# Side-chain swaps in a minibinder for nucleoid-associated protein A2W34_01450

The target is the bacterial nucleoid-associated protein A2W34_01450.

Target sequence: MNQNMMKQIQQLQGRIAKAQEALQETTIEASSGGGAVAVVMNAQPKLNSITIQPEVVDASDVEMLQDLILAAVNEALEQARASQMQQLAGVAGGLNIPGLTG

Starting binder: SRREREKVERLNEIIAEVKQIIADILRLSKRKEFNADSFRHYKGKLEKLRREHEAIGSKDELLKKIVKLALQFAFKVLNVANLRAQDRARRAQ

Computed backbone of the complex, before any changes:
Amino acid sequence: MNQNMMKQIQQLQGRIAKAQEALQETTIEASSGGGAVAVVMNAQPKLNSITIQPEVVDASDVEMLQDLILAAVNEALEQARASQMQQLAGVAGGLNIPGLTG
Amino acid sequence: SRREREKVERLNEIIAEVKQIIADILRLSKRKEFNADSFRHYKGKLEKLRREHEAIGSKDELLKKIVKLALQFAFKVLNVANLRAQDRARRAQ
């Protein structure tokens, strides 16, 4: 019946939307260099802020600062991807898509 | 008609194949066994299923939408699993 299929579509779309909202609300904090660089991100992902301690800003060694930023951002991204996978697995396991939950 | 029944049957088969792919990716990712070969393998399978779905001219628009949503979801799972595999590879260096 088309009504049962429409309900399945609405349930899947609703669970995906709820997962996306949960990712937007998930705050991730990561740092590098013992706190020299810190970042705040949500799990969508969206990078919200970067904080850099003045002591690591050295014009004669820009590469070290670049490495610290990359390390902090990549750590935050890894946490975001773990959160995304948890949400996707929940969507997959929580819906009665024909054959998906069996 | 017979042709429409065959199209609907194939769309349902595509859903079952997509479901199995999702389960396989999630299992491999959980076990930390998903790698670049897994990515190429499942990307190829999903792309073939997507092309086949796009070619099917079924009158059942709701079933076609379900297949489209399932494929979109499967690609999302695939892409996140791949990014996590890349994260693991970087940490092993």

Every structure and effect on binding described here is computed by a predictive model, not measured.

## R84F

Problem: Binder R84, in helix 3, lies against target R81, A82 and M85. What happens with phenylalanine there?

Solution: The modelled interaction gets much weaker. F84 keeps target A82 and M85 but loses R81, and binder L62 loses target I9. Arginine's reach or polar tip may matter here.

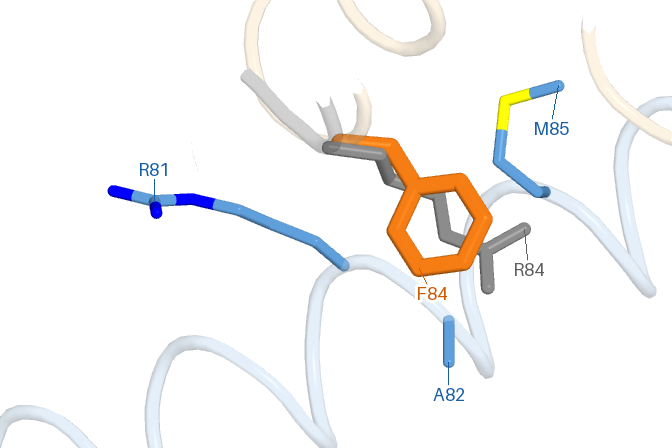
R84F beside target R81, A82 and M85, with the old side chain gray, the new one orange and target residues blue. In every panel, a dashed line is a polar contact in that particular model; the text follows the consensus of the predictions, so the two can differ.

## D87P

Problem: Binder D87, in helix 3, forms a salt bridge with target R81 and touches the like-charged E78. How does proline fare?

Solution: The calculation strongly disfavors it and finds no reliable pose. Proline cannot form the salt bridge and probably distorts the helix.

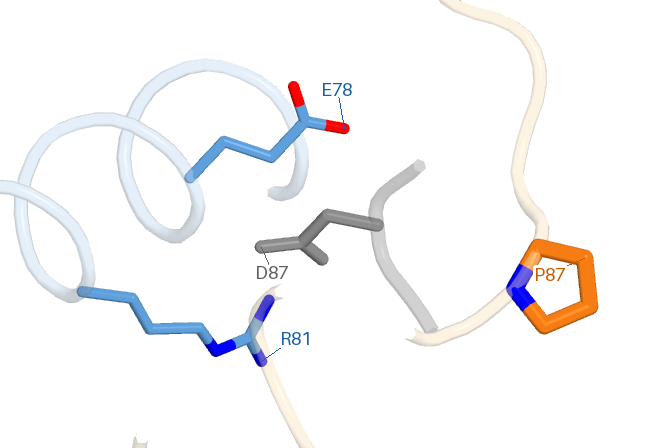
D87P, overlaid on the earlier pose, with target E78 and R81.

## A81I

Problem: Binder A81, in helix 3, only grazes target M85. What does isoleucine do?

Solution: This swap is expected to hurt badly. The binder's placement becomes uncertain, perhaps because a branched side chain needs more room than the site offers.

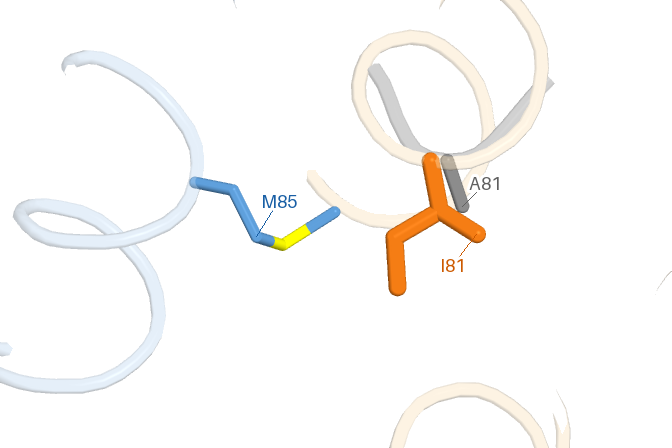
A81I, overlaid on the earlier pose, with target M85.

## F73M

Problem: Binder F73, in helix 3, sits among target I16, L88, V91 and A92. How does methionine compare?

Solution: The modelled interaction becomes far weaker, with no dependable pose. A flexible chain probably fills this hydrophobic patch less well than a broad, rigid ring.

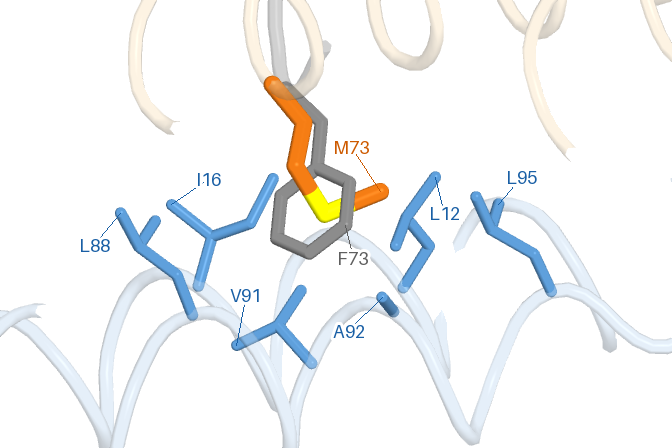
F73M among target I16, L88, V91 and A92.

## V77M

Problem: Binder V77, in helix 3, rests against target L88. What follows from a swap to methionine?

Solution: The calculation sees about no change, so the starting design remains the incumbent. M77 reaches target M85 as well as L88, but binder F73 loses target I16. The gain and loss may cancel.

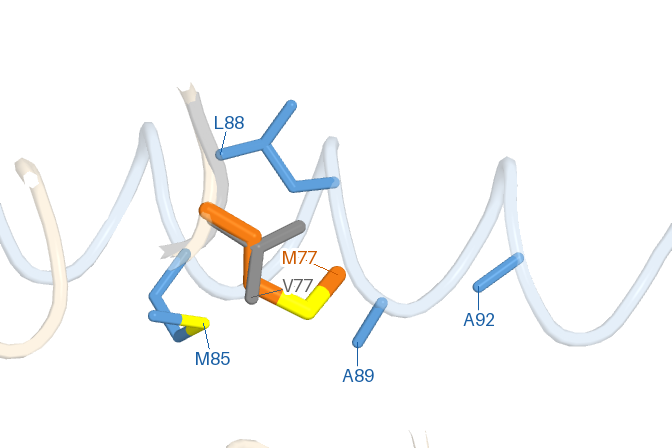
V77M with target M85, L88, A89 and A92.

## K19F

Problem: Binder K19, in helix 1, has no consistent target contact in the incumbent. What is the effect of phenylalanine?

Solution: It is strongly disfavored by the calculation, and the bound arrangement becomes unclear. The contacts do not explain why.

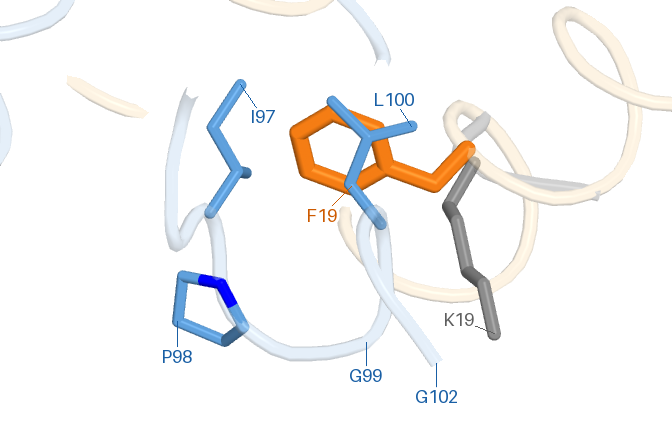
K19F, overlaid on the earlier pose, near target I97, P98 and L100.

## V77Y

Problem: Binder V77, next to target L88, now becomes tyrosine. How does this variant do?

Solution: Tyrosine is expected to hurt greatly, and no trustworthy pose emerges. Since methionine is tolerated, the likely trouble is the ring's rigid bulk or its hydroxyl.

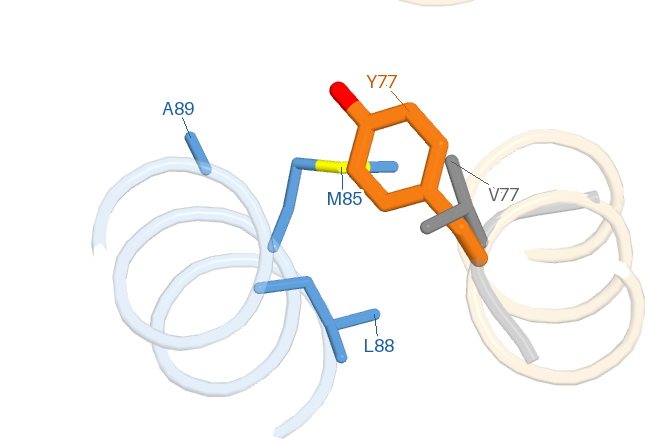
V77Y, overlaid on the earlier pose, with target M85, L88 and A89.

## D87H

Problem: Histidine replaces binder D87, which touches target E78 and pairs with R81. What is predicted?

Solution: The modelled interaction gets weaker. H87 touches only target E78. Binder R84 gains a salt bridge to E78 but leaves target M85, while binder R91 loses its own bridge to E78. Removing aspartate seems to rearrange the surrounding charge network.

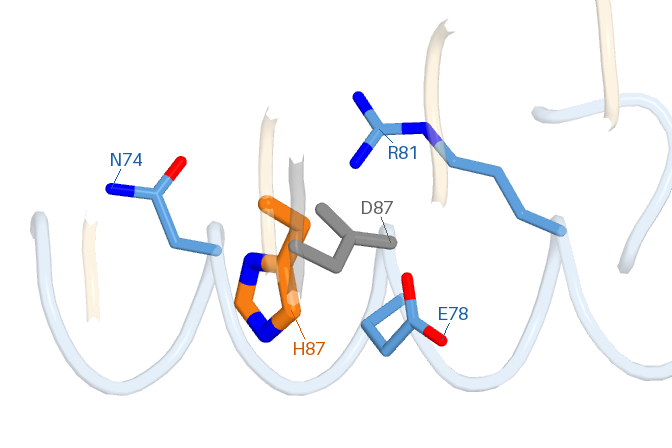
D87H with target N74, E78 and R81.

## R84K

Problem: Binder R84, lying along target R81, A82 and M85, becomes lysine. How does the calculation respond?

Solution: It disfavors the swap heavily and cannot place the binder with confidence. Positive charge alone appears insufficient: lysine, like phenylalanine, lacks arginine's flat, hydrogen-bonding guanidinium group.

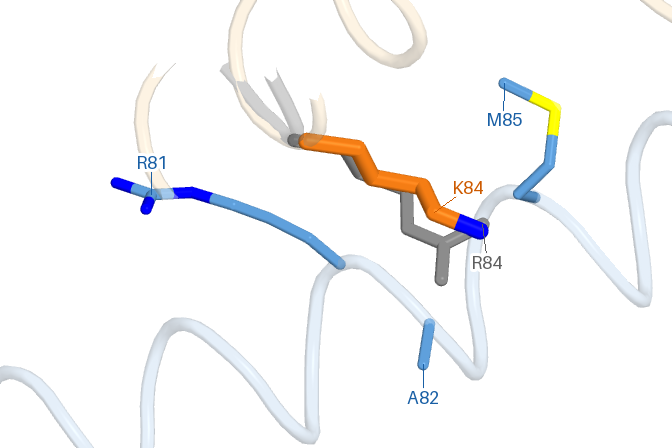
R84K with target R81, A82 and M85.

## L26F

Problem: Binder L26, in helix 1, contacts target A89. What does phenylalanine change?

Solution: The swap is expected to hurt, although F26 touches target M85, L88, A89, A92 and L100. Wider contact need not mean a better fit, and the ring may crowd the site.

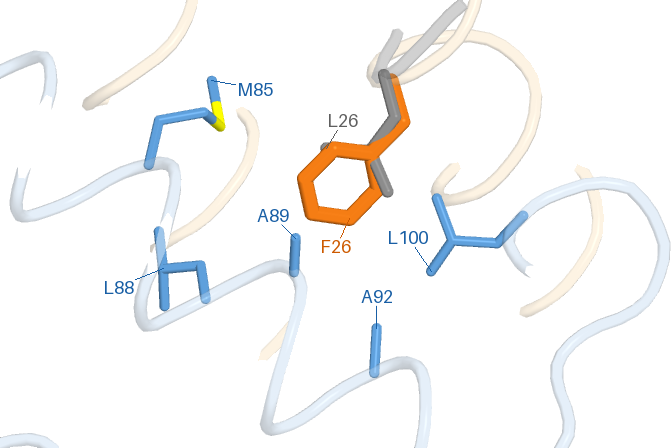
L26F among target M85, L88, A89, A92 and L100.

## S29D

Problem: Binder S29, in helix 1, just brushes target M85. How does aspartate fare?

Solution: The modelled interaction gets stronger, and this variant becomes the incumbent. D29 settles against target M85, and binder L62 gains target M5. No new salt bridge appears, so closer packing is a plausible reason.

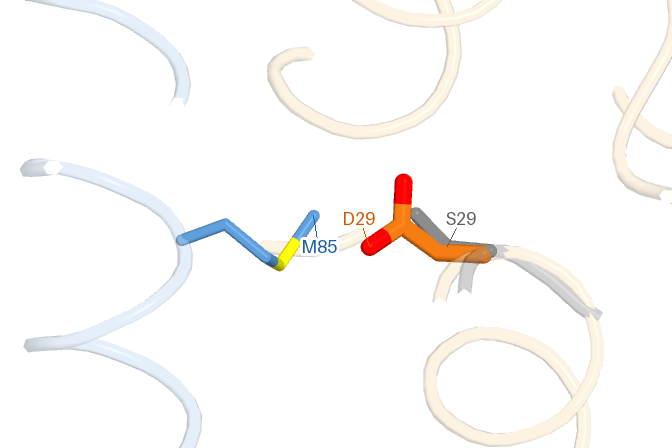
S29D beside target M85.

## I22R

Problem: In the incumbent, binder I22 of helix 1 leans on I97 in a target loop. What happens with arginine?

Solution: The calculation strongly disfavors it. The pose shifts and R22 finds no lasting partner. Binder K19 also loses contacts it makes in this incumbent, with target L95 and I97, including a hydrogen bond to the L95 backbone. A long, charged side chain probably suits this nonpolar spot poorly.

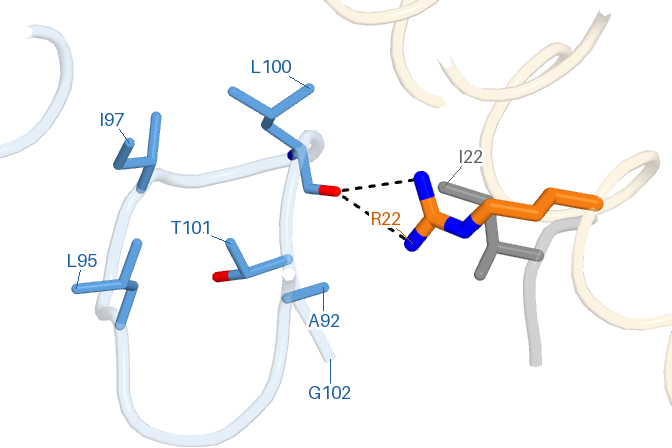
I22R near target A92, L95, I97 and L100.

## D87L

Problem: Binder D87, beside target E78 and bridged to R81, is swapped for leucine. What is the result?

Solution: The modelled interaction gets much weaker, leaving the pose unresolved. Leucine suits helices, so the missing negative charge, a loss shared with proline and histidine, is the likelier cause.

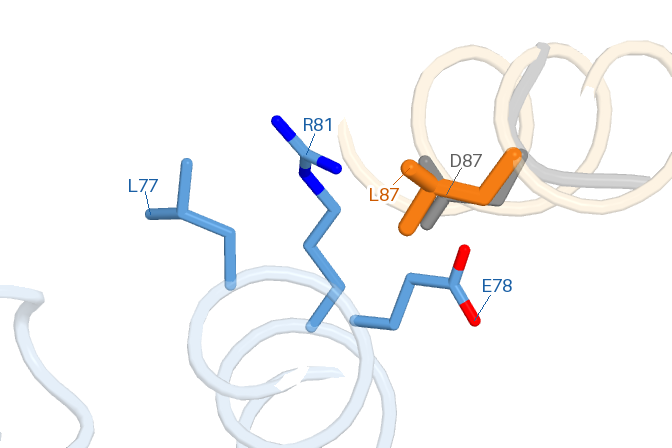
D87L, overlaid on the earlier pose, with target L77, E78 and R81.

## I66Y

Problem: Binder I66, in helix 3, meets target M5 and I9. How does tyrosine compare?

Solution: It is expected to help, and the incumbent becomes S29D+I66Y. Y66 keeps target M5 and I9 and adds Q8. A ring with a polar tip plausibly suits this mixed nonpolar and polar surface.

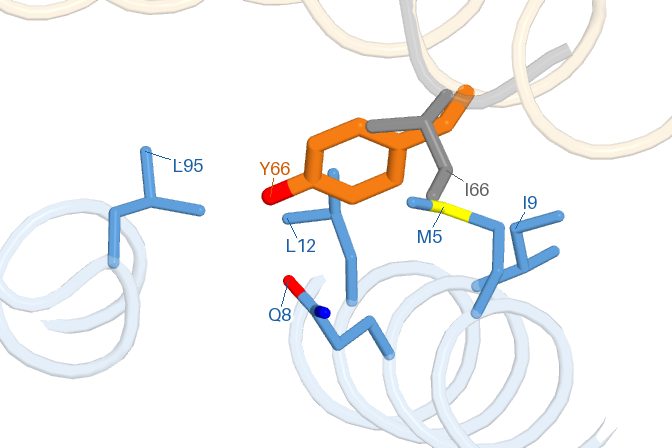
I66Y with target M5, Q8 and I9.

## A81L

Problem: Leucine replaces binder A81, which lightly touches target M85. What does the model predict?

Solution: This variant is disfavored by the calculation. L81 presses against target M85, but binder L26, D29 and V80 lose target A89, M85 and Q84, respectively. As with isoleucine, extra bulk may wedge the surfaces apart.

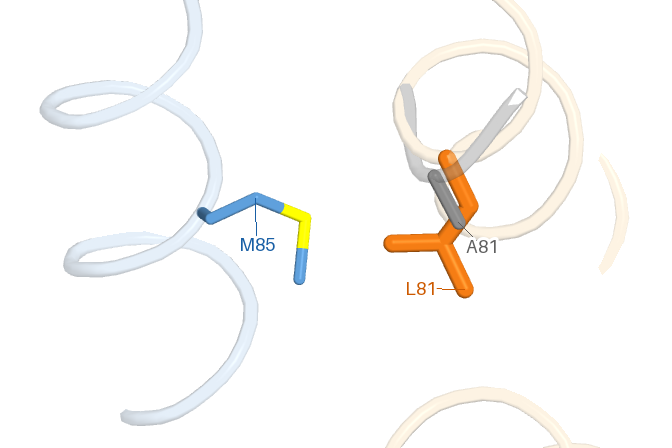
A81L beside target M85.

## L83F

Problem: Binder L83, in helix 3, lies against target R81. What does phenylalanine do there?

Solution: The modelled interaction stays about the same, and the incumbent stands. F83 also touches target R81, suggesting that either side chain can cover it.

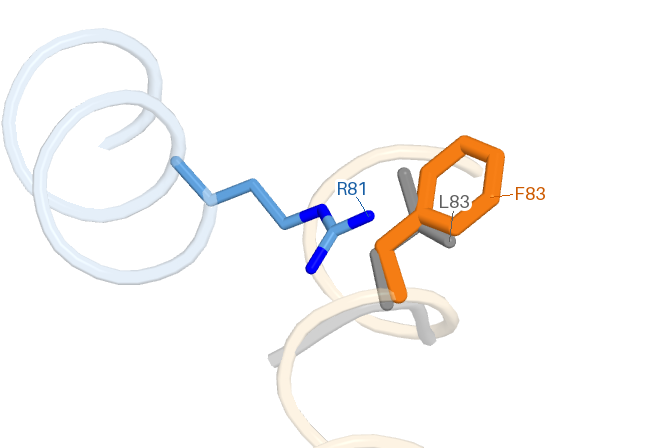
L83F beside target R81.

## I22V

Problem: Binder I22, in contact with target I97, becomes valine. How does this swap fare?

Solution: It is expected to make little difference and is not kept. V22 loses target I97 and only skims A92, while binder F73 loses target I16. Given the arginine result, staying compact and nonpolar may matter more than reaching I97.

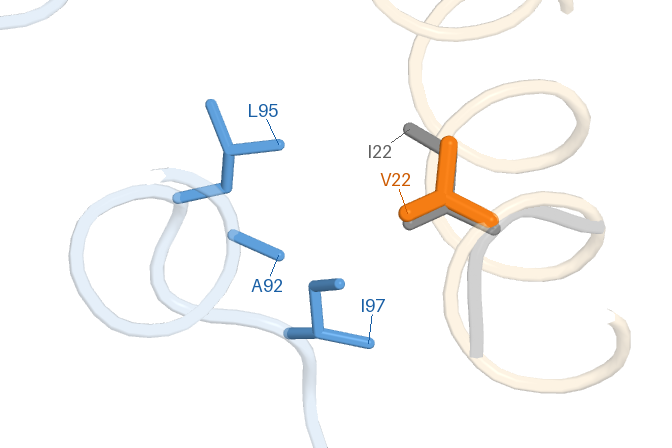
I22V near target A92, L95 and I97.

## The resulting design

The best design is S29D+I66Y. The calculation strongly favors it over the start, and its interface is predicted with confidence.

Final binder: SRREREKVERLNEIIAEVKQIIADILRLDKRKEFNADSFRHYKGKLEKLRREHEAIGSKDELLKKYVKLALQFAFKVLNVANLRAQDRARRAQ

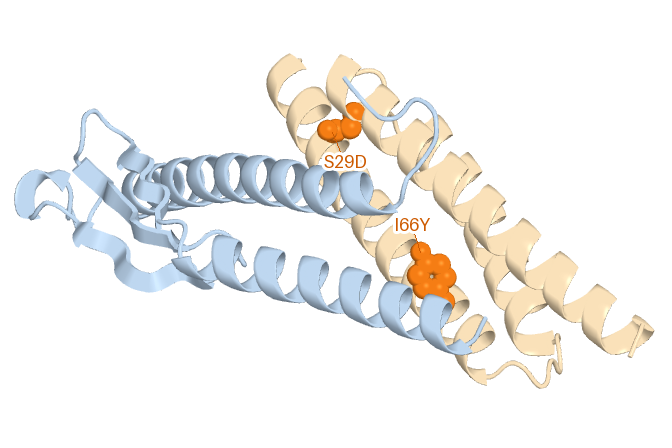
The final complex, with the target pale blue, the binder pale orange and the S29D+I66Y side chains as orange spheres.

## What this target wants from a binder

The predictions favor an interface carried mainly by binder helix 3. At one end, L62, L63 and L69 offer nonpolar surface around target M5 and I9, with tyrosine preferred to isoleucine at binder position 66. In the middle, the F73 ring, V77 and V80 cover the hydrophobic patch around target L88. At the other end, the calculation favors arginine at binder position 84 and aspartate at 87, opposite target R81. Binder R90 and R91 form salt bridges to target E78, and R91 also to E75.

On binder helix 1, the predictions favor lysine at 19, isoleucine or valine at 22, leucine at 26 and aspartate at 29, against target M85.

Among other binder swaps, V77M and L83F are tolerated without predicted gain. The calculation argues against enlarging A81, placing the tested aromatic rings at 19, 26 or 77, putting arginine at 22, and replacing F73, R84 or D87, where even F73M and R84K are expected to hurt badly.